# Recognizing a helical surface on dihydroxyacetone kinase subunit L

A site that mixes hydrocarbon, charged side chains and exposed backbone poses a problem of placement: a binder must cover the nonpolar parts without stranding polar groups away from water or a partner. Here the site lies on the helices and adjoining loops of bacterial dihydroxyacetone kinase subunit L, and the binder is a nanobody. All structures and binding effects described are model predictions, not experimental findings.

Target sequence: MKKNLTTEEFIKILYVICDDIEKNKDYFSELDRATGDGDHGVTMSIGWTAVREKLVTLSDNLTFDKICMQVASSFLSAVGASAGPLYATALMRGGAKLKDLQSANASQIADFFEAAANGIKERGKAELGDKTMLDVWIPSAETIKKTSIDEEDIIEILEQGALKANQAMQSTKEMLSKKGRSSKLGERSKGHIDPGAASSAMIINTFFEAIKKLDSI

Starting nanobody: QVQLVESGGGLVQAGGSLRLSCTASGYTENFDIAAWYRQAPGKERELVAAILDDGSTSYADSVKGRFTISRDNTKNTVSLQMDSLKPEDTAVYYCNAYALEDDDYDFSQFWGQGTQVTVSS

Modelled complex:
């Protein structure tokens, strides 16, 4: 049972996310070619590479909110597309829930994901069903929050969040795009997984797998 | 055309204070995110402080406790109060802002031309 996540462990998880984004960038760009301009993987690679470089400079004594600020600023300054402001807002709002903490329990981790998902919703002005990254973040964060009411194991709440994220990502395949460039395609946007949903689900799943691996050591 | 104009830079002795201001022209709505960046000679541009439209703020560790970002939405102005200045704060300071560009789920990014801050020992 993993009752607490430390900032040291959080930084390690962020490194794993950076590496997994880089490994999967061509897949995200291939998904993006179906309805967009085929650069989602490149965009994510640019942003998470900047994060990876920033992580090398971080001290061991930072709080969650300060780590999130450094990650957010790196992503925001490197990425000119909408992913920049959306992820920066998610990190700043989520990090604010963990202000001044160096250790977080399951309830606090759930609050982080809830605030991050709500930040993405508010910044992007999207709704569920619009075929965006929000279609993953909101259902996943809600599932994590709901599970955390009666569950103290961080690995368990994140497992449920990751399962929901994968299901939600797949469900974007049947959605009609109502936001961004793909919204101009009408019915032609159906039949394809949203690239932003795919990268979002991978980030959430990587968070779960990384924390599970850290606990087994 | 949207233009961000910085002011308030200059030369100051260590331990002194400056207040930077950034005003948008050609844009009448509030920015979703506003920020101050800085770039010292030979270094990469780094985020100093950011402020969201709900008033939430974040600071680089190097300036926390010394710098305060604020915004005046009625004047579409973003300010950076810089106290207890150190020679290491010497840089060109840039205003940066992001705004949602209509309903297309896209953001426009804007940069100012920069204002020099020089802190002498």

Residues are numbered sequentially along each chain, without an antibody numbering scheme. Each variant is built on and compared with the template, the best design so far.

## Tyr105Asp

Were the binder to take on Tyr105Asp, the predicted result would be a loss of binding. In the template, this CDR3 tyrosine lies against the target's Leu86, Gly124, Ala126, Thr132 and Lys179. The variant yields no reliable pose, so its contacts are unknown, but a short carboxylate is plausibly a poor substitute for a broad ring.

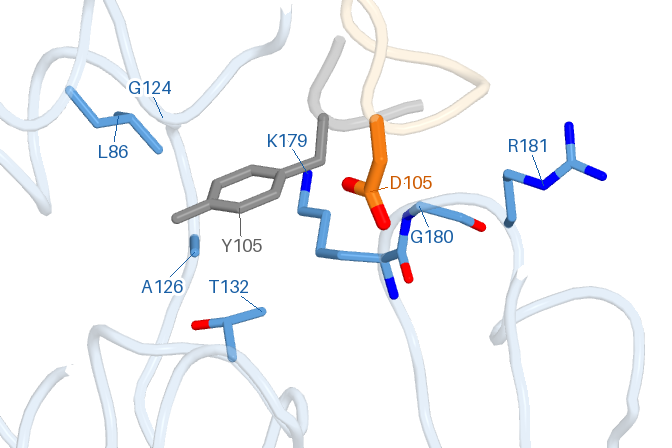
Tyr105Asp laid onto the template's pose, with the old side chain gray, the new one orange, and target residues including Leu86, Thr132 and Lys179 blue. The close-ups each come from a single predicted structure, whose polar contacts are dashed; the description keeps to bonds found in a majority of the models.

## Leu100Ile

Leu100Ile, also in CDR3, is predicted to weaken binding. Isoleucine keeps leucine's contact with the target's Lys125 and adds Arg123, while the binder's Tyr105 gains a backbone hydrogen bond to target Ser82. However, the binder's Asp104 loses its salt bridge to Lys184. Branching nearer the backbone may disturb the loop, though these contacts do not settle the cause.

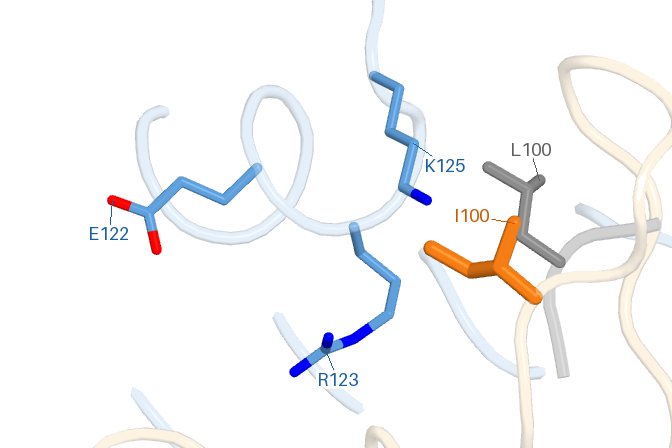
Leu100Ile beside the target's Glu122, Arg123 and Lys125.

## Ser58Leu

For Ser58Leu in CDR2, the prediction is that binding goes up. Serine touches the target's Met69, whereas leucine reaches both Met69 and Met92. A hydrocarbon side chain suits these methionines, and covering them apparently outweighs the binder's Asp104 losing its bonds to target Gly180 and Lys184. The mutation joins the template.

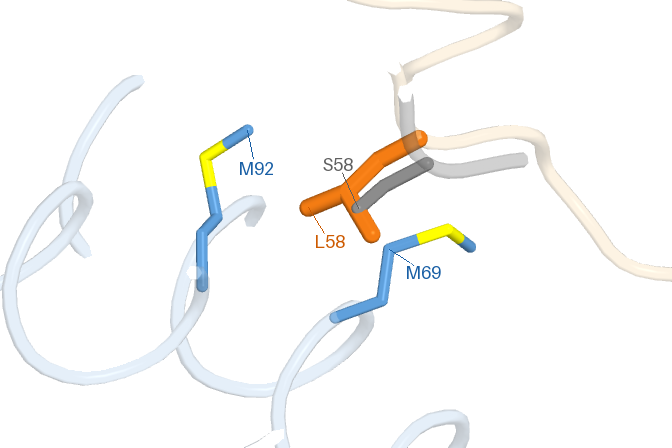
Ser58Leu with the target's Met69 and Met92.

## Asp102Glu

If the binder is given Asp102Glu, it is expected to bind much better. The CDR3 aspartate has no consistent target contact. Glutamate rests against the target's Lys125 and forms a salt bridge and a backbone hydrogen bond with Lys179, while the binder's Asp103 gains a backbone-to-backbone hydrogen bond with Gly180. One extra methylene seems to bring the charge within reach of a partner. This mutation is carried forward.

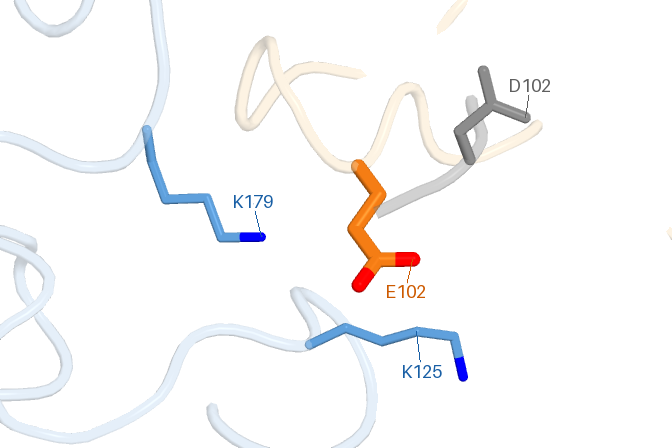
Asp102Glu near the target's Lys125 and Lys179, with the old binder laid onto the new pose.

## Ser56Leu and Thr57Ser

For Ser56Leu with Thr57Ser, both in CDR2, computed binding is higher. Ser56 only grazes the target's Met92, but leucine meets Met69, Met92 and Arg93. Position 57 stays at the fringe of the methionines. The binder's Asp53 picks up a salt bridge to Arg93, while its Glu102 loses the backbone hydrogen bond to Lys179. Added nonpolar packing is a plausible cause, though neither mutation is tested alone. Both enter the template.

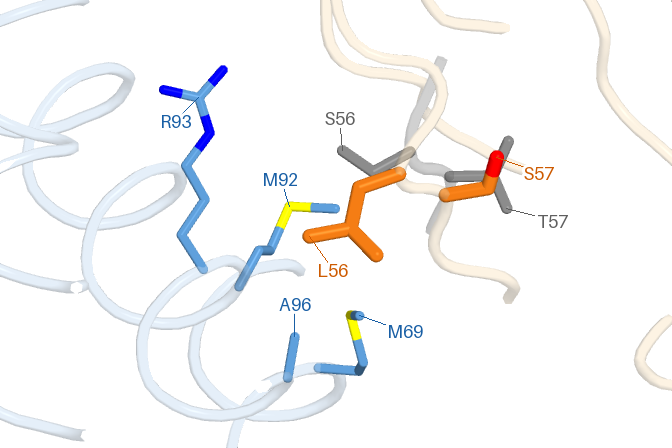
Ser56Leu and Thr57Ser beside the target's Met69, Met92, Arg93 and Ala96.

## Tyr105Gly

Were the binder to take on Tyr105Gly, modelled binding would fall. The ring's packing, from target Leu86 across to Lys179, gives way to glancing contacts. The binder's Asp104 and Asp106 find new hydrogen bonds, but Glu102 loses both target lysines and Asp103 releases Gly180. Tyrosine appears both to fill space and to brace its loop, so it stays.

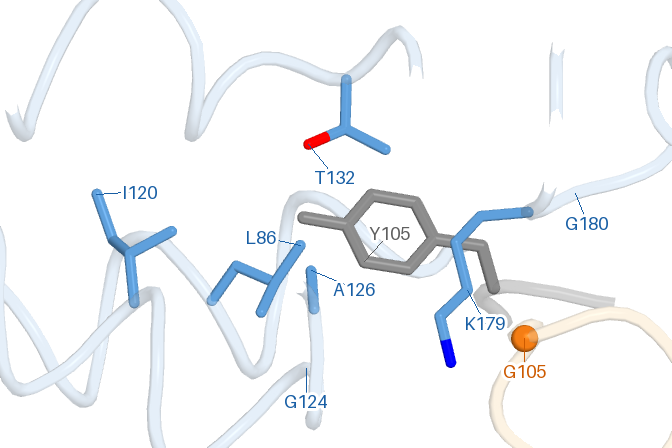
Tyr105Gly among target residues including Leu86, Ala126, Thr132 and Lys179.

## Asp53Glu

Asp53Glu in CDR2 leaves predicted binding about unchanged. Either acid forms salt bridges with the target's Arg93 and Arg123. Glutamate escapes the nearby like charge of target Glu122, but the binder's Leu47 and Leu52 lose their contacts with Ser77 and Thr89, respectively. With the arginines already in reach, extra length seems to offer little, and aspartate remains.

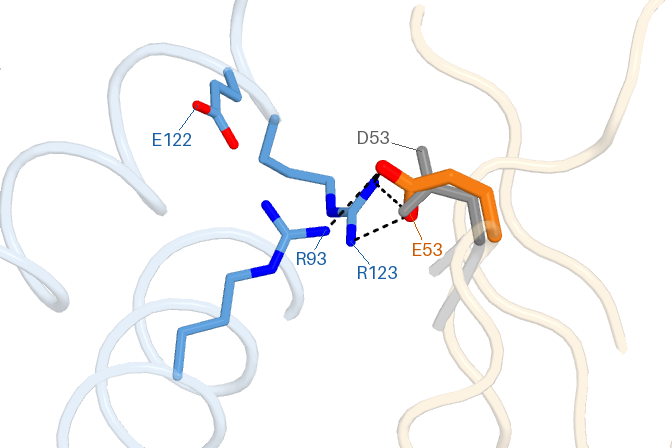
Asp53Glu with the target's Arg93, Glu122 and Arg123.

## Leu100Asn and Asp104Glu

For the CDR3 pair Leu100Asn and Asp104Glu, the forecast is that binding goes down. Leucine lies against the target's Gly124 and Lys125; asparagine still touches Lys125 and makes hydrogen bonds along the Arg123 to Lys125 stretch. Position 104 remains peripheral. Meanwhile, the binder's Glu102, Asp103 and Asp106 lose their bonds to target Lys179, Gly180 and Ser82. The new bonds may come at the expense of the loop's fit, but neither mutation can be singled out.

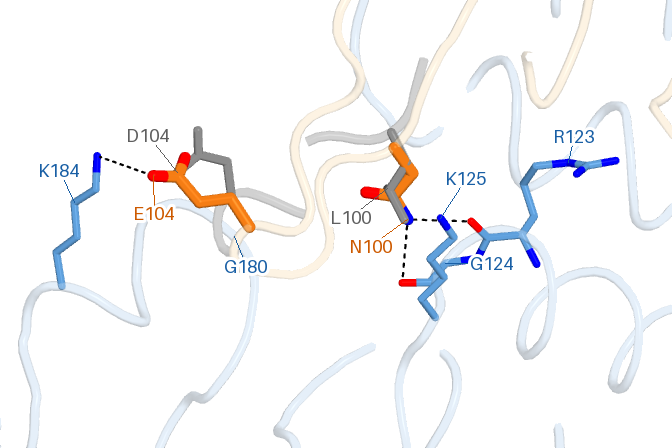
Leu100Asn and Asp104Glu near the target's Arg123, Gly124, Lys125, Gly180 and Lys184.

## Phe107Leu

Given Phe107Leu, the binder is expected to bind less well. The CDR3 phenylalanine nestles among the target's Ser82, Pro85, Leu86 and Arg123, of which leucine retains only Pro85. The binder's Tyr98 also loses its hydrogen bond to target Leu76. Hydrophobicity alone seems insufficient without the ring's breadth.

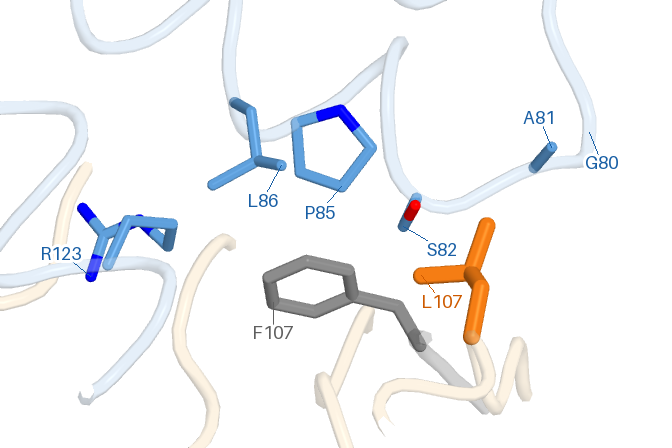
Phe107Leu with the target's Ser82, Pro85, Leu86 and Arg123.

## Tyr98Phe

For Tyr98Phe in CDR3, predicted binding holds steady. Removing the hydroxyl removes a hydrogen bond to the backbone of target Leu76, but the ring still covers Leu76 and Pro85, and the binder's Glu102 regains its backbone bond to Lys179. The hydroxyl's bond may do little more than repay the cost of leaving water. The template keeps tyrosine.

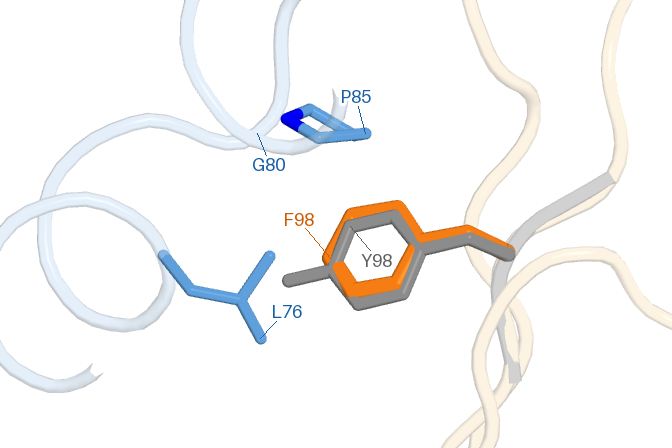
Tyr98Phe beside the target's Leu76, Gly80 and Pro85.

## Asp106Gly

Were the binder to take on Asp106Gly, the expected result would be weaker binding. The CDR3 aspartate hydrogen-bonds to the backbone of target Ser82, which glycine merely brushes. The binder's Glu102 also loses Lys125 and Lys179, and its Asp103 loses Gly180. Replacing an anchor with a flexible residue probably loosens this part of the loop.

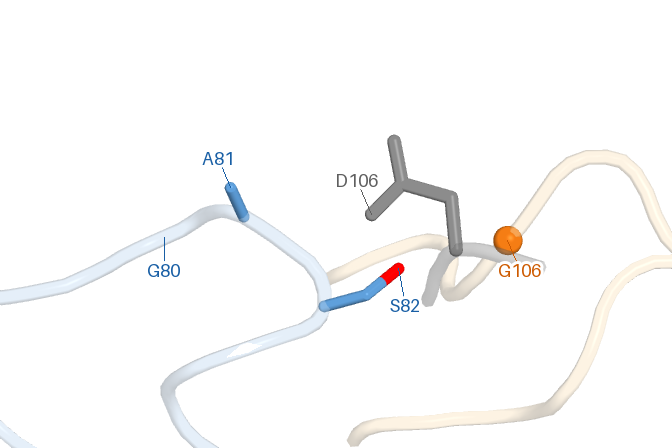
Asp106Gly near the target's Gly80, Ala81 and Ser82.

## Asp53Tyr

Asp53Tyr greatly weakens predicted binding. The salt bridges to the target's Arg93 and Arg123 disappear, and the ring scarcely reaches Arg123. The binder's Leu52 gains a contact with Arg93 but loses Thr89, and its Leu47 and Leu58 also shed contacts. Since glutamate is tolerated here, the negative charge is probably what matters, although tyrosine's bulk may add to the cost.

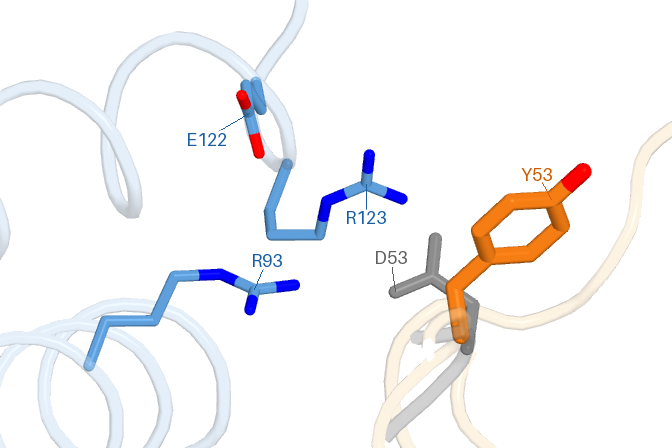
Asp53Tyr with the target's Arg93, Glu122 and Arg123.

## Ile33Val and Leu58Val

For Ile33Val in CDR1 with Leu58Val in CDR2, the prediction is that binding drops. Ile33 sits against the target's Leu76 and Pro85, which valine hardly reaches. Val58 keeps target Met69, Ser73 and Met92 but gives up Ala72, and the binder's Leu56 loses Met69. Shortening both side chains likely leaves gaps, though the share due to each is unknown.

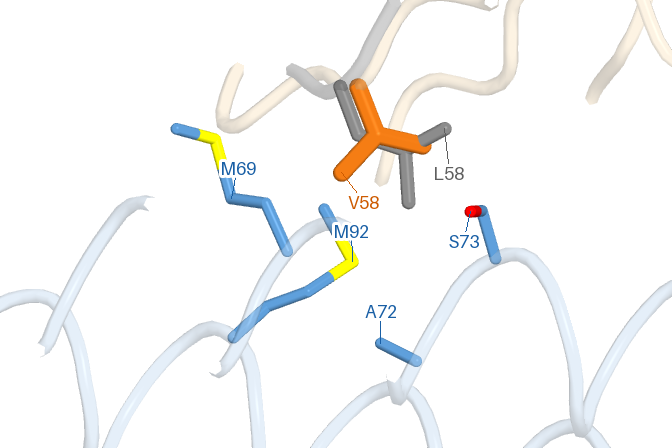
Leu58Val among the target's Met69, Ala72, Ser73 and Met92.

## Phe107Tyr

If the binder is given Phe107Tyr, it is predicted to bind far worse. Tyrosine retains packing with the target's Ser82, Pro85 and Arg123 and adds hydrogen bonds to Ser82 and the Arg123 backbone, but loses Leu86. The binder's Glu102 also loses its salt bridge, and its Leu52 and Leu56 shed contacts. Accommodating the hydroxyl may displace the ring and shift the wider interface.

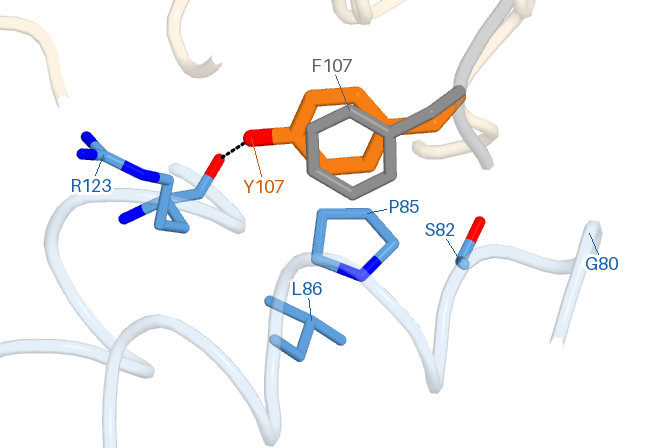
Phe107Tyr beside the target's Ser82, Pro85, Leu86 and Arg123.

## Asp104Leu

For Asp104Leu, computed binding is essentially level. Both residues only skim the target's Gly180, and other contacts are unaffected. In this template the side chain appears to contribute little, whether charged or nonpolar, and aspartate is retained.

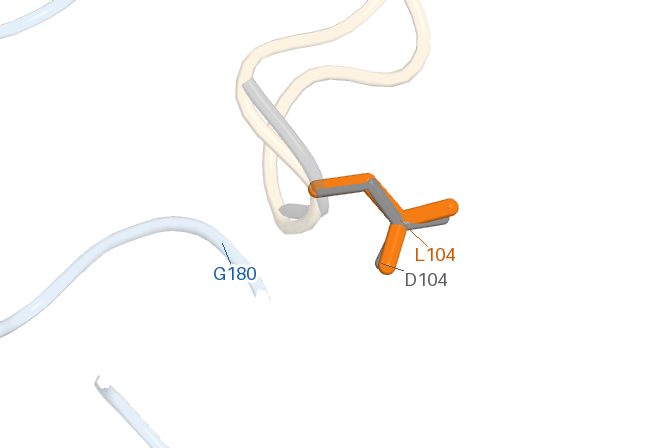
Asp104Leu near the target's Gly180.

## Phe107Ser

Were the binder to take on Phe107Ser, the model would predict a large loss of binding. Serine hydrogen-bonds to the backbone of target Gly80 and Ser82 but abandons Pro85, Leu86 and Arg123. The binder's Leu100 picks up Ser82 and Arg123, evidently without compensating. Like leucine and tyrosine, serine misses Leu86, suggesting that this spot needs phenylalanine's particular fit.

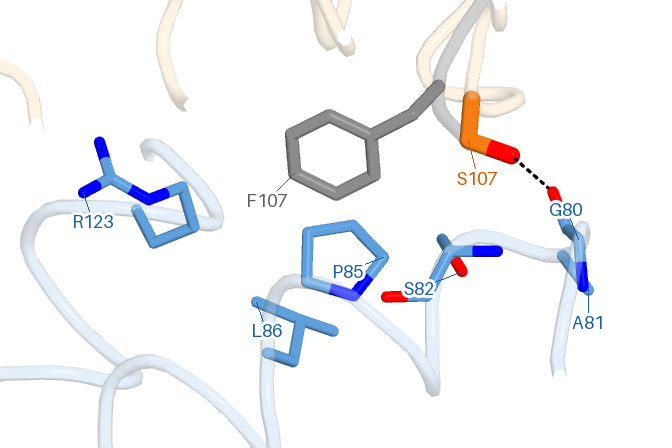
Phe107Ser with the target's Gly80, Ser82, Pro85, Leu86 and Arg123.

## Leu56Met

Leu56Met makes little difference to predicted binding. Methionine preserves leucine's contacts with the target's Met69 and Met92 but not Arg93. The binder's Leu52 loses Thr89, while its Glu102 regains the backbone bond to Lys179. Either nonpolar chain seems able to cover the target's methionines, and leucine stays.

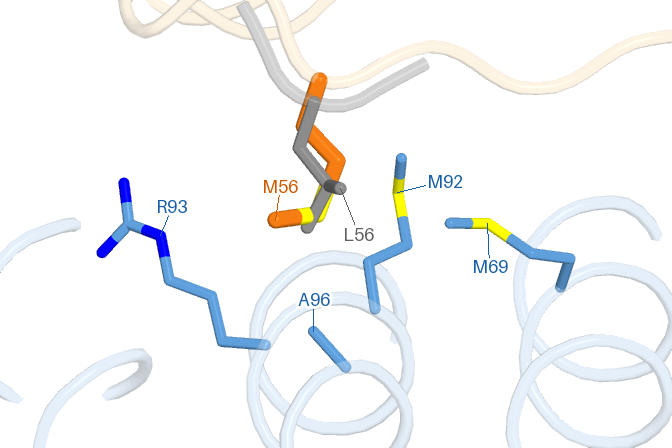
Leu56Met beside the target's Met69, Met92, Arg93 and Ala96.

## The resulting design

The best design carries Ser56Leu, Thr57Ser, Ser58Leu and Asp102Glu. It has a confidently modelled interface and is predicted to bind much better than the starting nanobody.

Final sequence: QVQLVESGGGLVQAGGSLRLSCTASGYTENFDIAAWYRQAPGKERELVAAILDDGLSLYADSVKGRFTISRDNTKNTVSLQMDSLKPEDTAVYYCNAYALEEDDYDFSQFWGQGTQVTVSS

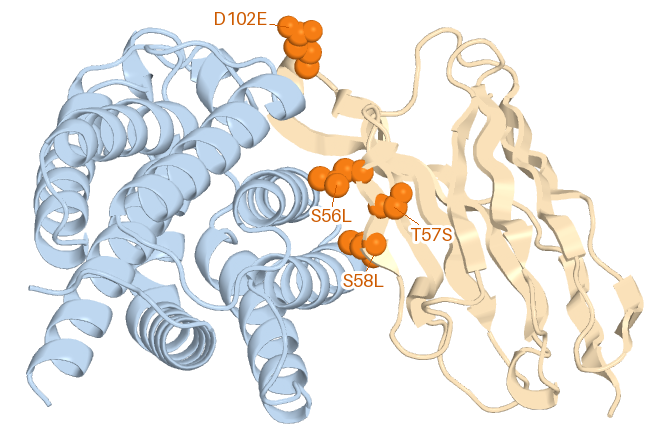
The final complex, with the target pale blue, the binder pale orange and the side chains that differ from the start as orange spheres.

## What this target asks of a binder

The predictions favor nonpolar cover for the target's Met69 and Met92, supplied by leucine at binder position 58 and leucine or methionine at 56. They favor acids that reach the target's basic residues: aspartate or glutamate at 53 for Arg93 and Arg123, and glutamate at 102 for Lys179.

In CDR3, they favor Phe107 against target Pro85 and Leu86, Tyr105 spanning Leu86 to Lys179, Asp106 bonded to the Ser82 backbone, and leucine at 100. Binder position 98 accepts tyrosine or phenylalanine, and 104 tolerates leucine in place of aspartate.

The changes to avoid, according to the models, are removing the charge at binder position 53, putting glycine at 105 or 106, shortening 33 and 58 together, and trading the ring's packing at 107 for hydrogen bonds.